Nanobody design against an ATP synthase F1 delta/epsilon domain

The target is the ATP synthase F1 complex delta/epsilon subunit N-terminal domain-containing protein from Candidatus Levybacteria.

Target sequence: MKPKLNSRTISVVIKNKDGVVFEGDAKALTSINEKGIFDVLPLHENFVSVVRDFIRIHKANGTSQDIKIGEGVIKVIQNKVNVYVGFRA

Starting nanobody, numbered sequentially: QVQLVESGGGLVQAGGSLRLSCAASGRTSSIHSMGWFRQAPGKEREIVGAIMFLTDFIYYADSVRGRVTISRDYAQNTVYLQMNSLKPEDTAVYYCAAVLAIPGRPPNFGTDVAYWGQGTQVTVSS

Modelled complex:
Amino acid sequence: MKPKLNSRTISVVIKNKDGVVFEGDAKALTSINEKGIFDVLPLHENFVSVVRDFIRIHKANGTSQDIKIGEGVIKVIQNKVNVYVGFRA
Amino acid sequence: QVQLVESGGGLVQAGGSLRLSCAASGRTSSIHSMGWFRQAPGKEREIVGAIMFLTDFIYYADSVRGRVTISRDYAQNTVYLQMNSLKPEDTAVYYCAAVLAIPGRPPNFGTDVAYWGQGTQVTVSS
């Protein structure tokens, strides 16, 4: 049986030096850091991490959006996800 | 509490294909992600790719992107690695890996690997 995502959402904002690259609600976000591939889901503990290569947004409607990046920083506070990308790219 | 068994390795000529399987048993409902690492002689173990069970996202390392496909059989609790267009540099022991769900934080397919298979040898001759 395929696992199901939580019905709650995260509020995602992704910015680069030129402004907002993405803003919206999602069921999950996937990226990669030095420790490996990870998902951000609703109701996770707060954390800050480097992200690189890609950010996958998993939308509530079952579709996804890929955003290619160089390096960035993700900051998760409760269900608010802020990402600044293109740093050092 | 989880056992991983790889199969499908062997000797193949360059340009050929192989399909590796990793069957999971035990408390498989706690698995958050599964995937593959490989280790060539004299080199460090490196990720090949992974499937994240909650999102169905599949990651591929740049060294294999476009040549491999990961898929999952939910009924058999099995993850596959289809490898095509094999090169001699793909020669390695391939290890299945599993990460368990961690309450309250996102587990990493990497440092949070909790279970490893025994490894299966893939040898690509020129």

Every structure and outcome here comes from prediction, and no affinity has been measured.

1. The first round substitutes Y59R in the binder's CDR2, where tyrosine rests against target I32, I37 and F54. Predicted binding is far weaker, with no reliable pose. A flexible, charged arginine probably suits this hydrophobic patch poorly.

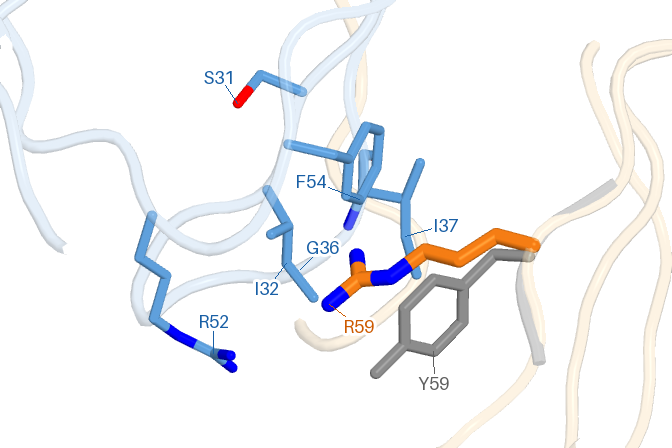
Y59R overlaid on the earlier pose near target I32, I37 and F54, with the old side chain gray, the new one orange and target residues blue. Each close-up shows one of several predicted models, with close polar atoms joined by dashes; the description keeps to bonds found in a majority of the models.

2. F53L in CDR2 comes with P107F in CDR3. The phenylalanine only grazes target P3, and the proline target I37 and F38. The pair ranks far worse and cannot be placed with confidence. Such light contacts explain little, though either residue might support its loop's shape.

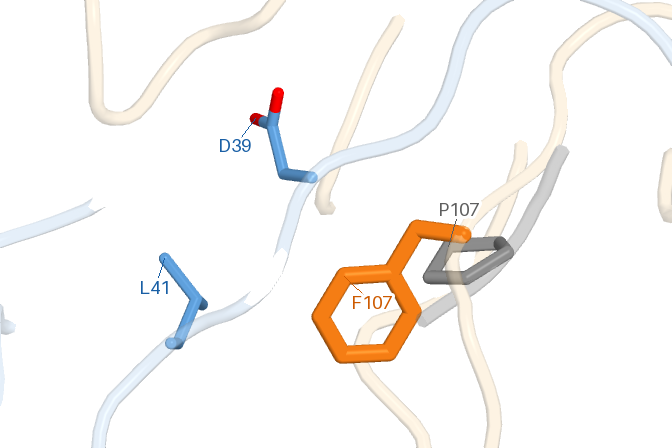
P107F beside target D39 and L41.

3. M52V shortens a CDR2 side chain that lies against target I37 and D39. Predicted affinity is much lower, and the pose is uncertain. Valine may lack the reach and flexibility needed here.

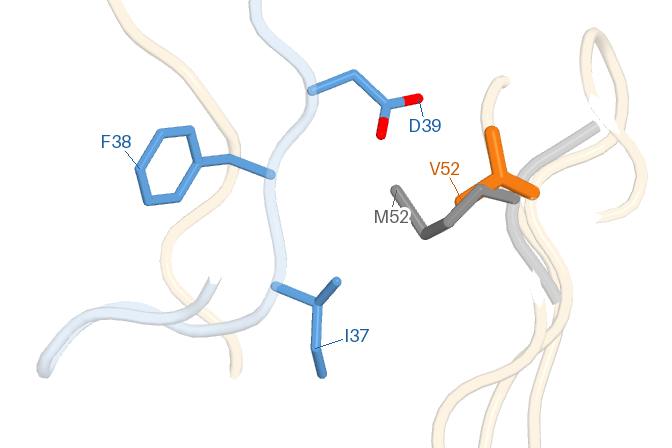
M52V overlaid on the earlier pose near target I37, F38 and D39.

4. This round combines L54F and F109L. Binder L54 touches target P3 and L41, while F109, in CDR3, leans on target I37 and hydrogen-bonds to it backbone to backbone. Together they are predicted to impair binding severely, and no dependable pose emerges. Both positions stay hydrophobic, so shape may matter, but the effects cannot be separated.

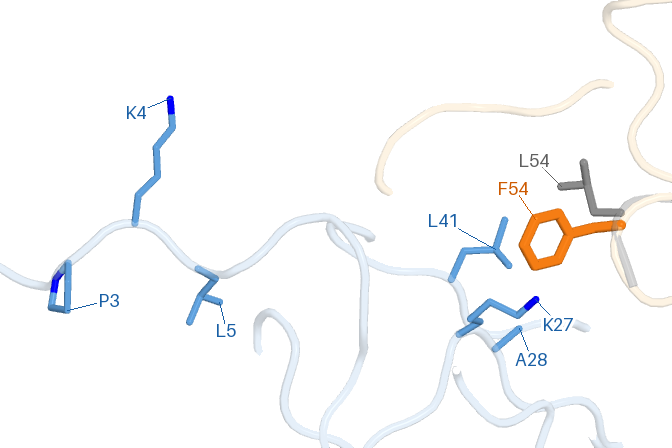
L54F near target P3, L5, A28 and L41.

5. F109M alone replaces the ring that meets target I37. The design ranks far worse, without a settled pose. Methionine can make the same backbone bond, which suggests that the ring itself matters, perhaps by bracing CDR3.

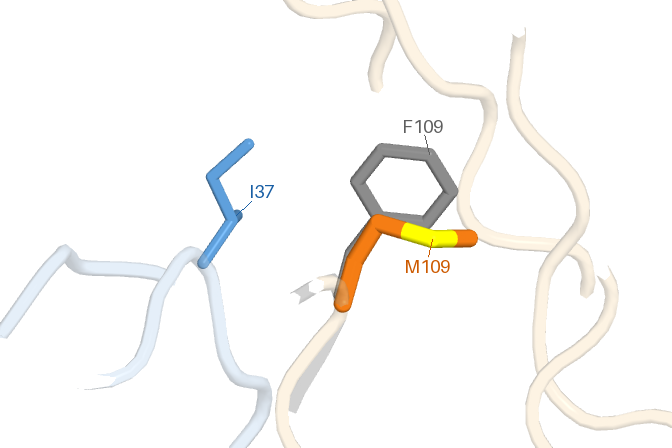
F109M beside target I37.

6. F57I changes a CDR2 ring that sits against target T30, F54, R56 and H58. Predicted binding is much weaker, and the binder's placement is unclear. Branched isoleucine probably cannot supply the flat face that these aromatic and arginine neighbors favor.

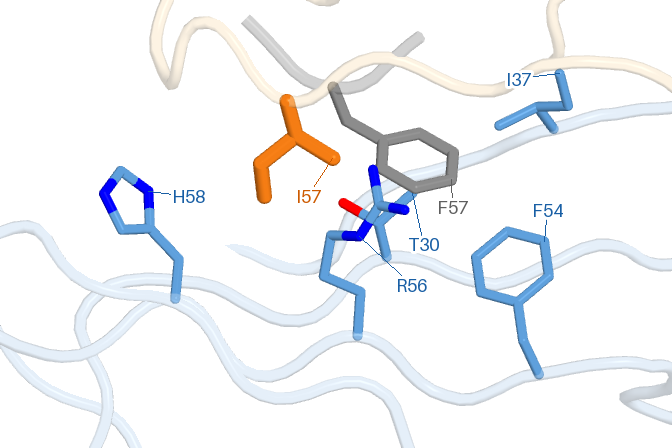
F57I among target T30, I37, F54, R56 and H58.

7. T55K puts a long, positive side chain in CDR2 where threonine touches target H58. Predicted affinity is far lower, with no trustworthy pose. Although target D39 is nearby, lysine may be too long to fit or too costly to bury.

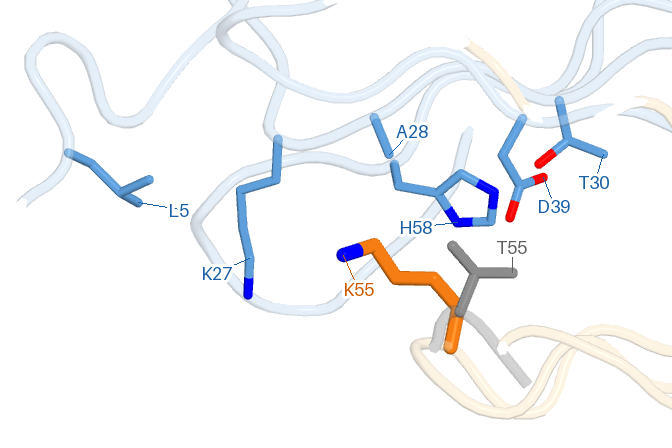
T55K near target T30, D39 and H58.

8. F57L tries leucine for the ring on target T30, F54, R56 and H58. It ranks much worse and leaves the pose unresolved. As with isoleucine, hydrophobicity alone seems insufficient.

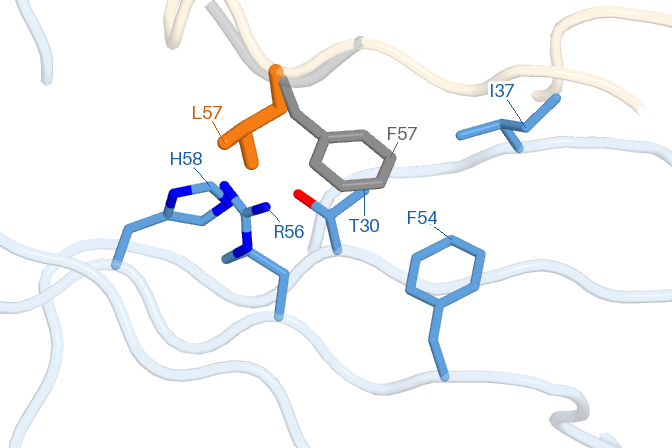
F57L overlaid on the earlier pose near target T30, F54, R56 and H58.

9. D56I removes the CDR2 aspartate that forms a salt bridge with target K2. Predicted binding is about the same, and the starting sequence remains the best design so far. Isoleucine makes no lasting target contact, so the bridge, at a probably mobile chain end, appears to contribute little.

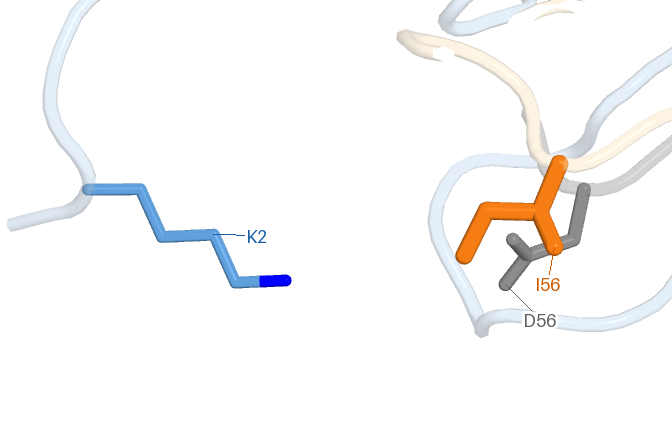
D56I beside target K2.

10. T55H offers a polar ring in place of the threonine against target H58. Predicted binding is stronger, and this becomes the best design so far. H55 hydrogen-bonds to target T30 and D39 and lies against D39 and H58. Binder H32, in CDR1, also gains a hydrogen bond to D39, and binder I47 reaches target I37. Meanwhile, binder M52 leaves D39, and binder N108 loses its contact with target K35 and its bond to the G36 backbone. Histidine probably supplies hydrogen bonds at a reach that neither threonine nor lysine matches.

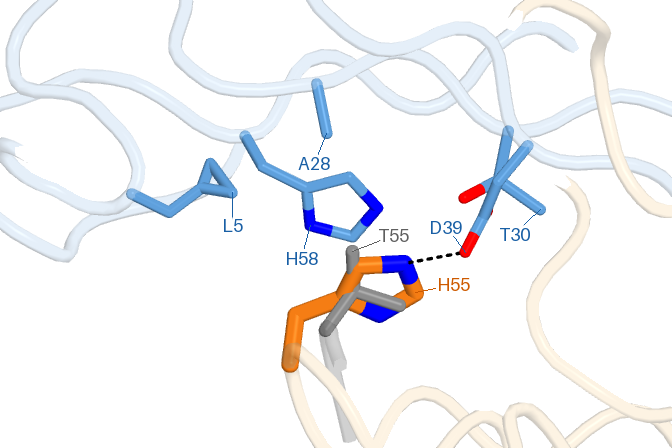
T55H among target A28, T30, D39 and H58.

11. T111S removes a methyl group from a CDR3 residue that now simply rests on target K35. It ranks better and is carried forward. S111 keeps that contact and restores a backbone-to-backbone hydrogen bond with K35 seen in the starting design, while binder N108 touches K35 again. The smaller side chain may let the two loops settle closer.

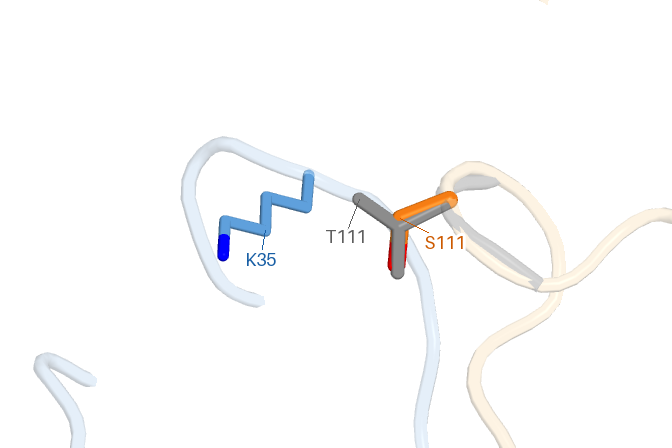
T111S beside target K35.

12. P106I and V113I both alter CDR3. The proline contacts target V40, H44 and F47, whereas the valine has no consistent target partner. Predicted affinity is higher, and both substitutions join the best design so far. I106 nestles against target F38, H44, E45 and F47, and its backbone hydrogen-bonds to E45; I113 still makes no regular contact. Isoleucine offers more hydrophobic surface and a backbone NH that proline lacks, a plausible explanation, though neither substitution is tested alone.

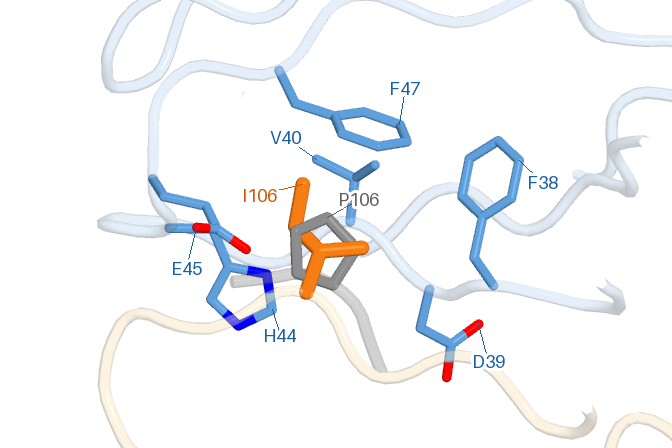
P106I among target F38, V40, H44, E45 and F47.

13. F57H is paired with F109M. Binder F57 covers target T30, F54, R56 and H58, and F109 shares a backbone bond with target I37. The combination is predicted to impair binding greatly. H57 gains a hydrogen bond to R56 but loses F54. M109 keeps its backbone bond, while binder S111 loses its own to target K35. F109M ranks far worse alone in round 5, so histidine's share is unknown.

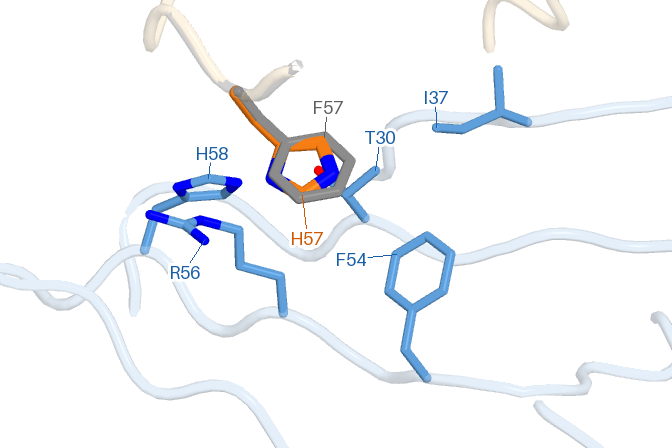
F57H near target T30, F54, R56 and H58.

14. H55T and I106S alter both CDR2 and CDR3. H55 hydrogen-bonds to target T30, D39 and H58, and I106 lies against target F38, H44, E45 and F47. Predicted binding is far weaker. T55 merely touches H58, while S106 trades the hydrophobic contacts for polar ones with target D39 and H44. Binder H32 and P107 both lose hydrogen bonds to D39. The loss of the polar network and of hydrophobic packing may each contribute.

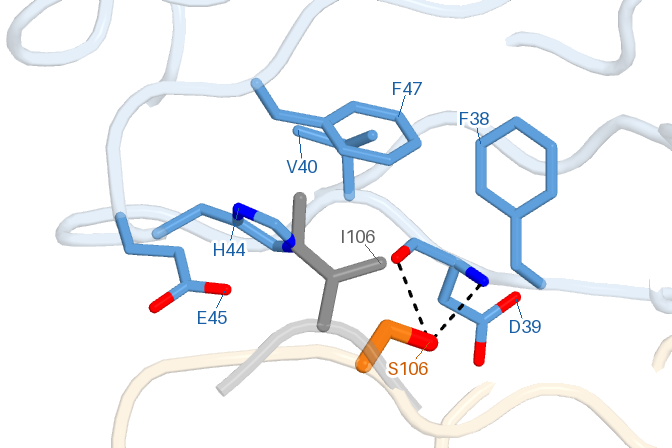
I106S near target F38, D39, H44, E45 and F47.

15. G110N adds a side chain where CDR3 just brushes target K35 and G36. The variant ranks far worse. N110 touches K35 and hydrogen-bonds to its backbone, but binder S111 loses its backbone bond there. Glycine probably permits a turn or close approach that the new contact cannot make up for.

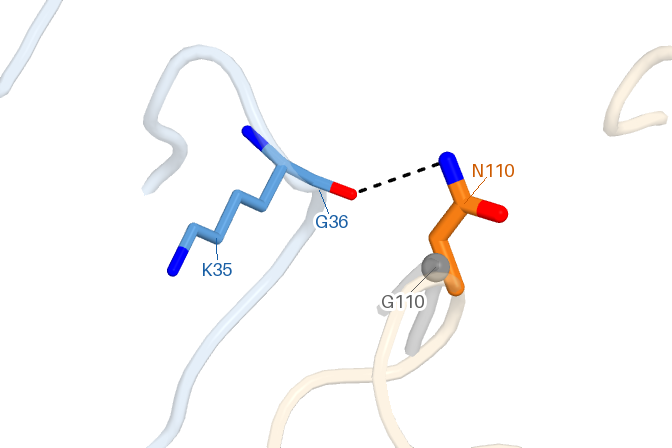
G110N beside target K35 and G36.

16. L54Y accompanies H55T in CDR2. The leucine touches target L41, and the histidine bonds to target T30, D39 and H58. Predicted affinity is lower. Y54 reaches target P3 as well as L41, and binder M52 and F53 gain contacts, but T55 only touches H58, and binder H32 and P107 again lose their bonds to D39. Given round 10, losing the histidine is a likely cause; tyrosine's own effect is unclear.

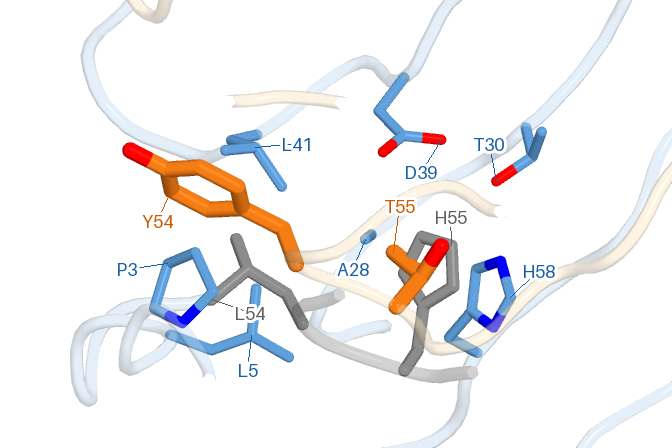
H55T and L54Y near target P3, T30, D39, L41 and H58.

17. I106M and G110D replace the isoleucine against target F38, H44, E45 and F47 and the glycine skimming target K35 and G36. The pair ranks much worse, and no convincing pose is found. Losing glycine may again disturb the loop, despite aspartate's possible attraction to K35, but methionine could also contribute.

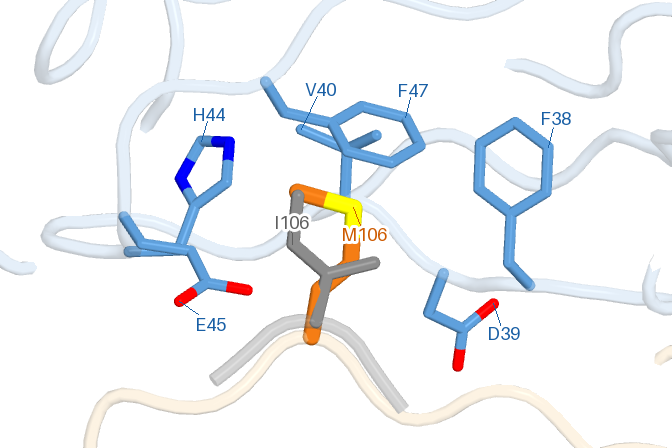
I106M among target F38, H44, E45 and F47.

18. F57I returns, now with P107S. The ring contacts target T30, F54, R56 and H58, while the proline now rests on target D39 and shares a backbone bond with it. Predicted binding is much weaker, with no secure pose. Round 6 suggests that F57I could account for this, leaving serine's effect open.

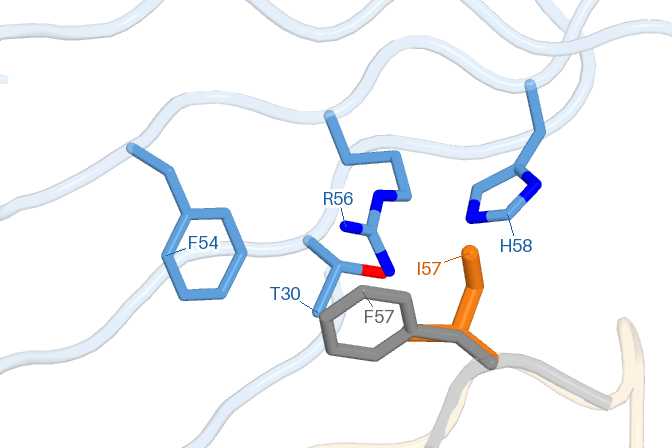
F57I beside target T30, F54, R56 and H58.

19. F57Y adds a hydroxyl to the ring against target T30, F54, R56 and H58. Predicted affinity is essentially unchanged, and phenylalanine stays. Y57 keeps the same partners, which suggests that the six-membered aromatic ring is what counts.

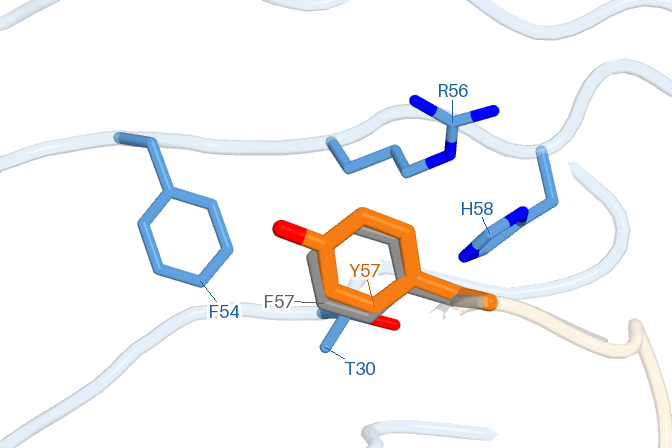
F57Y among target T30, F54, R56 and H58.

The best design overall comes from round 12 and carries T55H, T111S, P106I and V113I. It ranks far better than the start, and its interface is predicted with confidence.

Final sequence: QVQLVESGGGLVQAGGSLRLSCAASGRTSSIHSMGWFRQAPGKEREIVGAIMFLHDFIYYADSVRGRVTISRDYAQNTVYLQMNSLKPEDTAVYYCAAVLAIPGRIPNFGSDIAYWGQGTQVTVSS

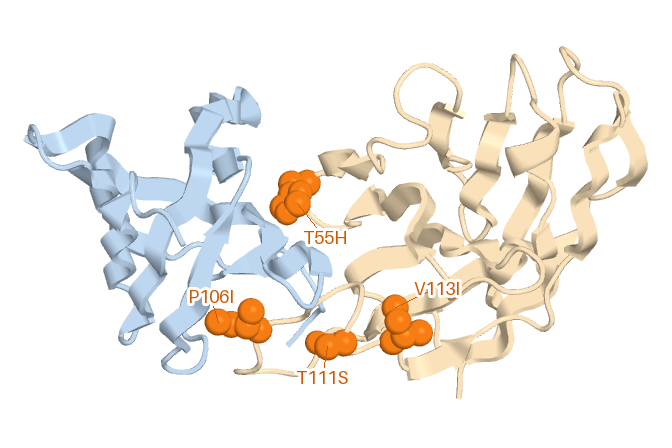
The final complex, with the target pale blue, the binder pale orange and side chains that differ from the start as orange spheres.

Against this target, the predictions favor a CDR2 that combines aromatic packing with a small polar network. Binder position 57 suits phenylalanine or tyrosine against target T30, F54, R56 and H58, and Y59 covers target I32, I37 and F54, with M52 also on I37. Histidine at binder 55 bonds to target T30, D39 and H58, with binder H32 joining it at D39. The salt bridge to target K2 appears dispensable.

In CDR3, the predictions favor preserving the backbone bonds from binder G104, P107, F109 and S111 to target E45, D39, I37 and K35, respectively. They support phenylalanine at binder 109, glycine at 110 and a small serine at 111. Isoleucine at 106 appears to suit the pocket around target F38, H44 and F47, although that evidence comes from paired substitutions. They argue against aliphatic residues at binder 57, arginine at 59, lysine at 55, valine at 52, methionine at 109, and side chains that gain a contact at the cost of backbone pairing.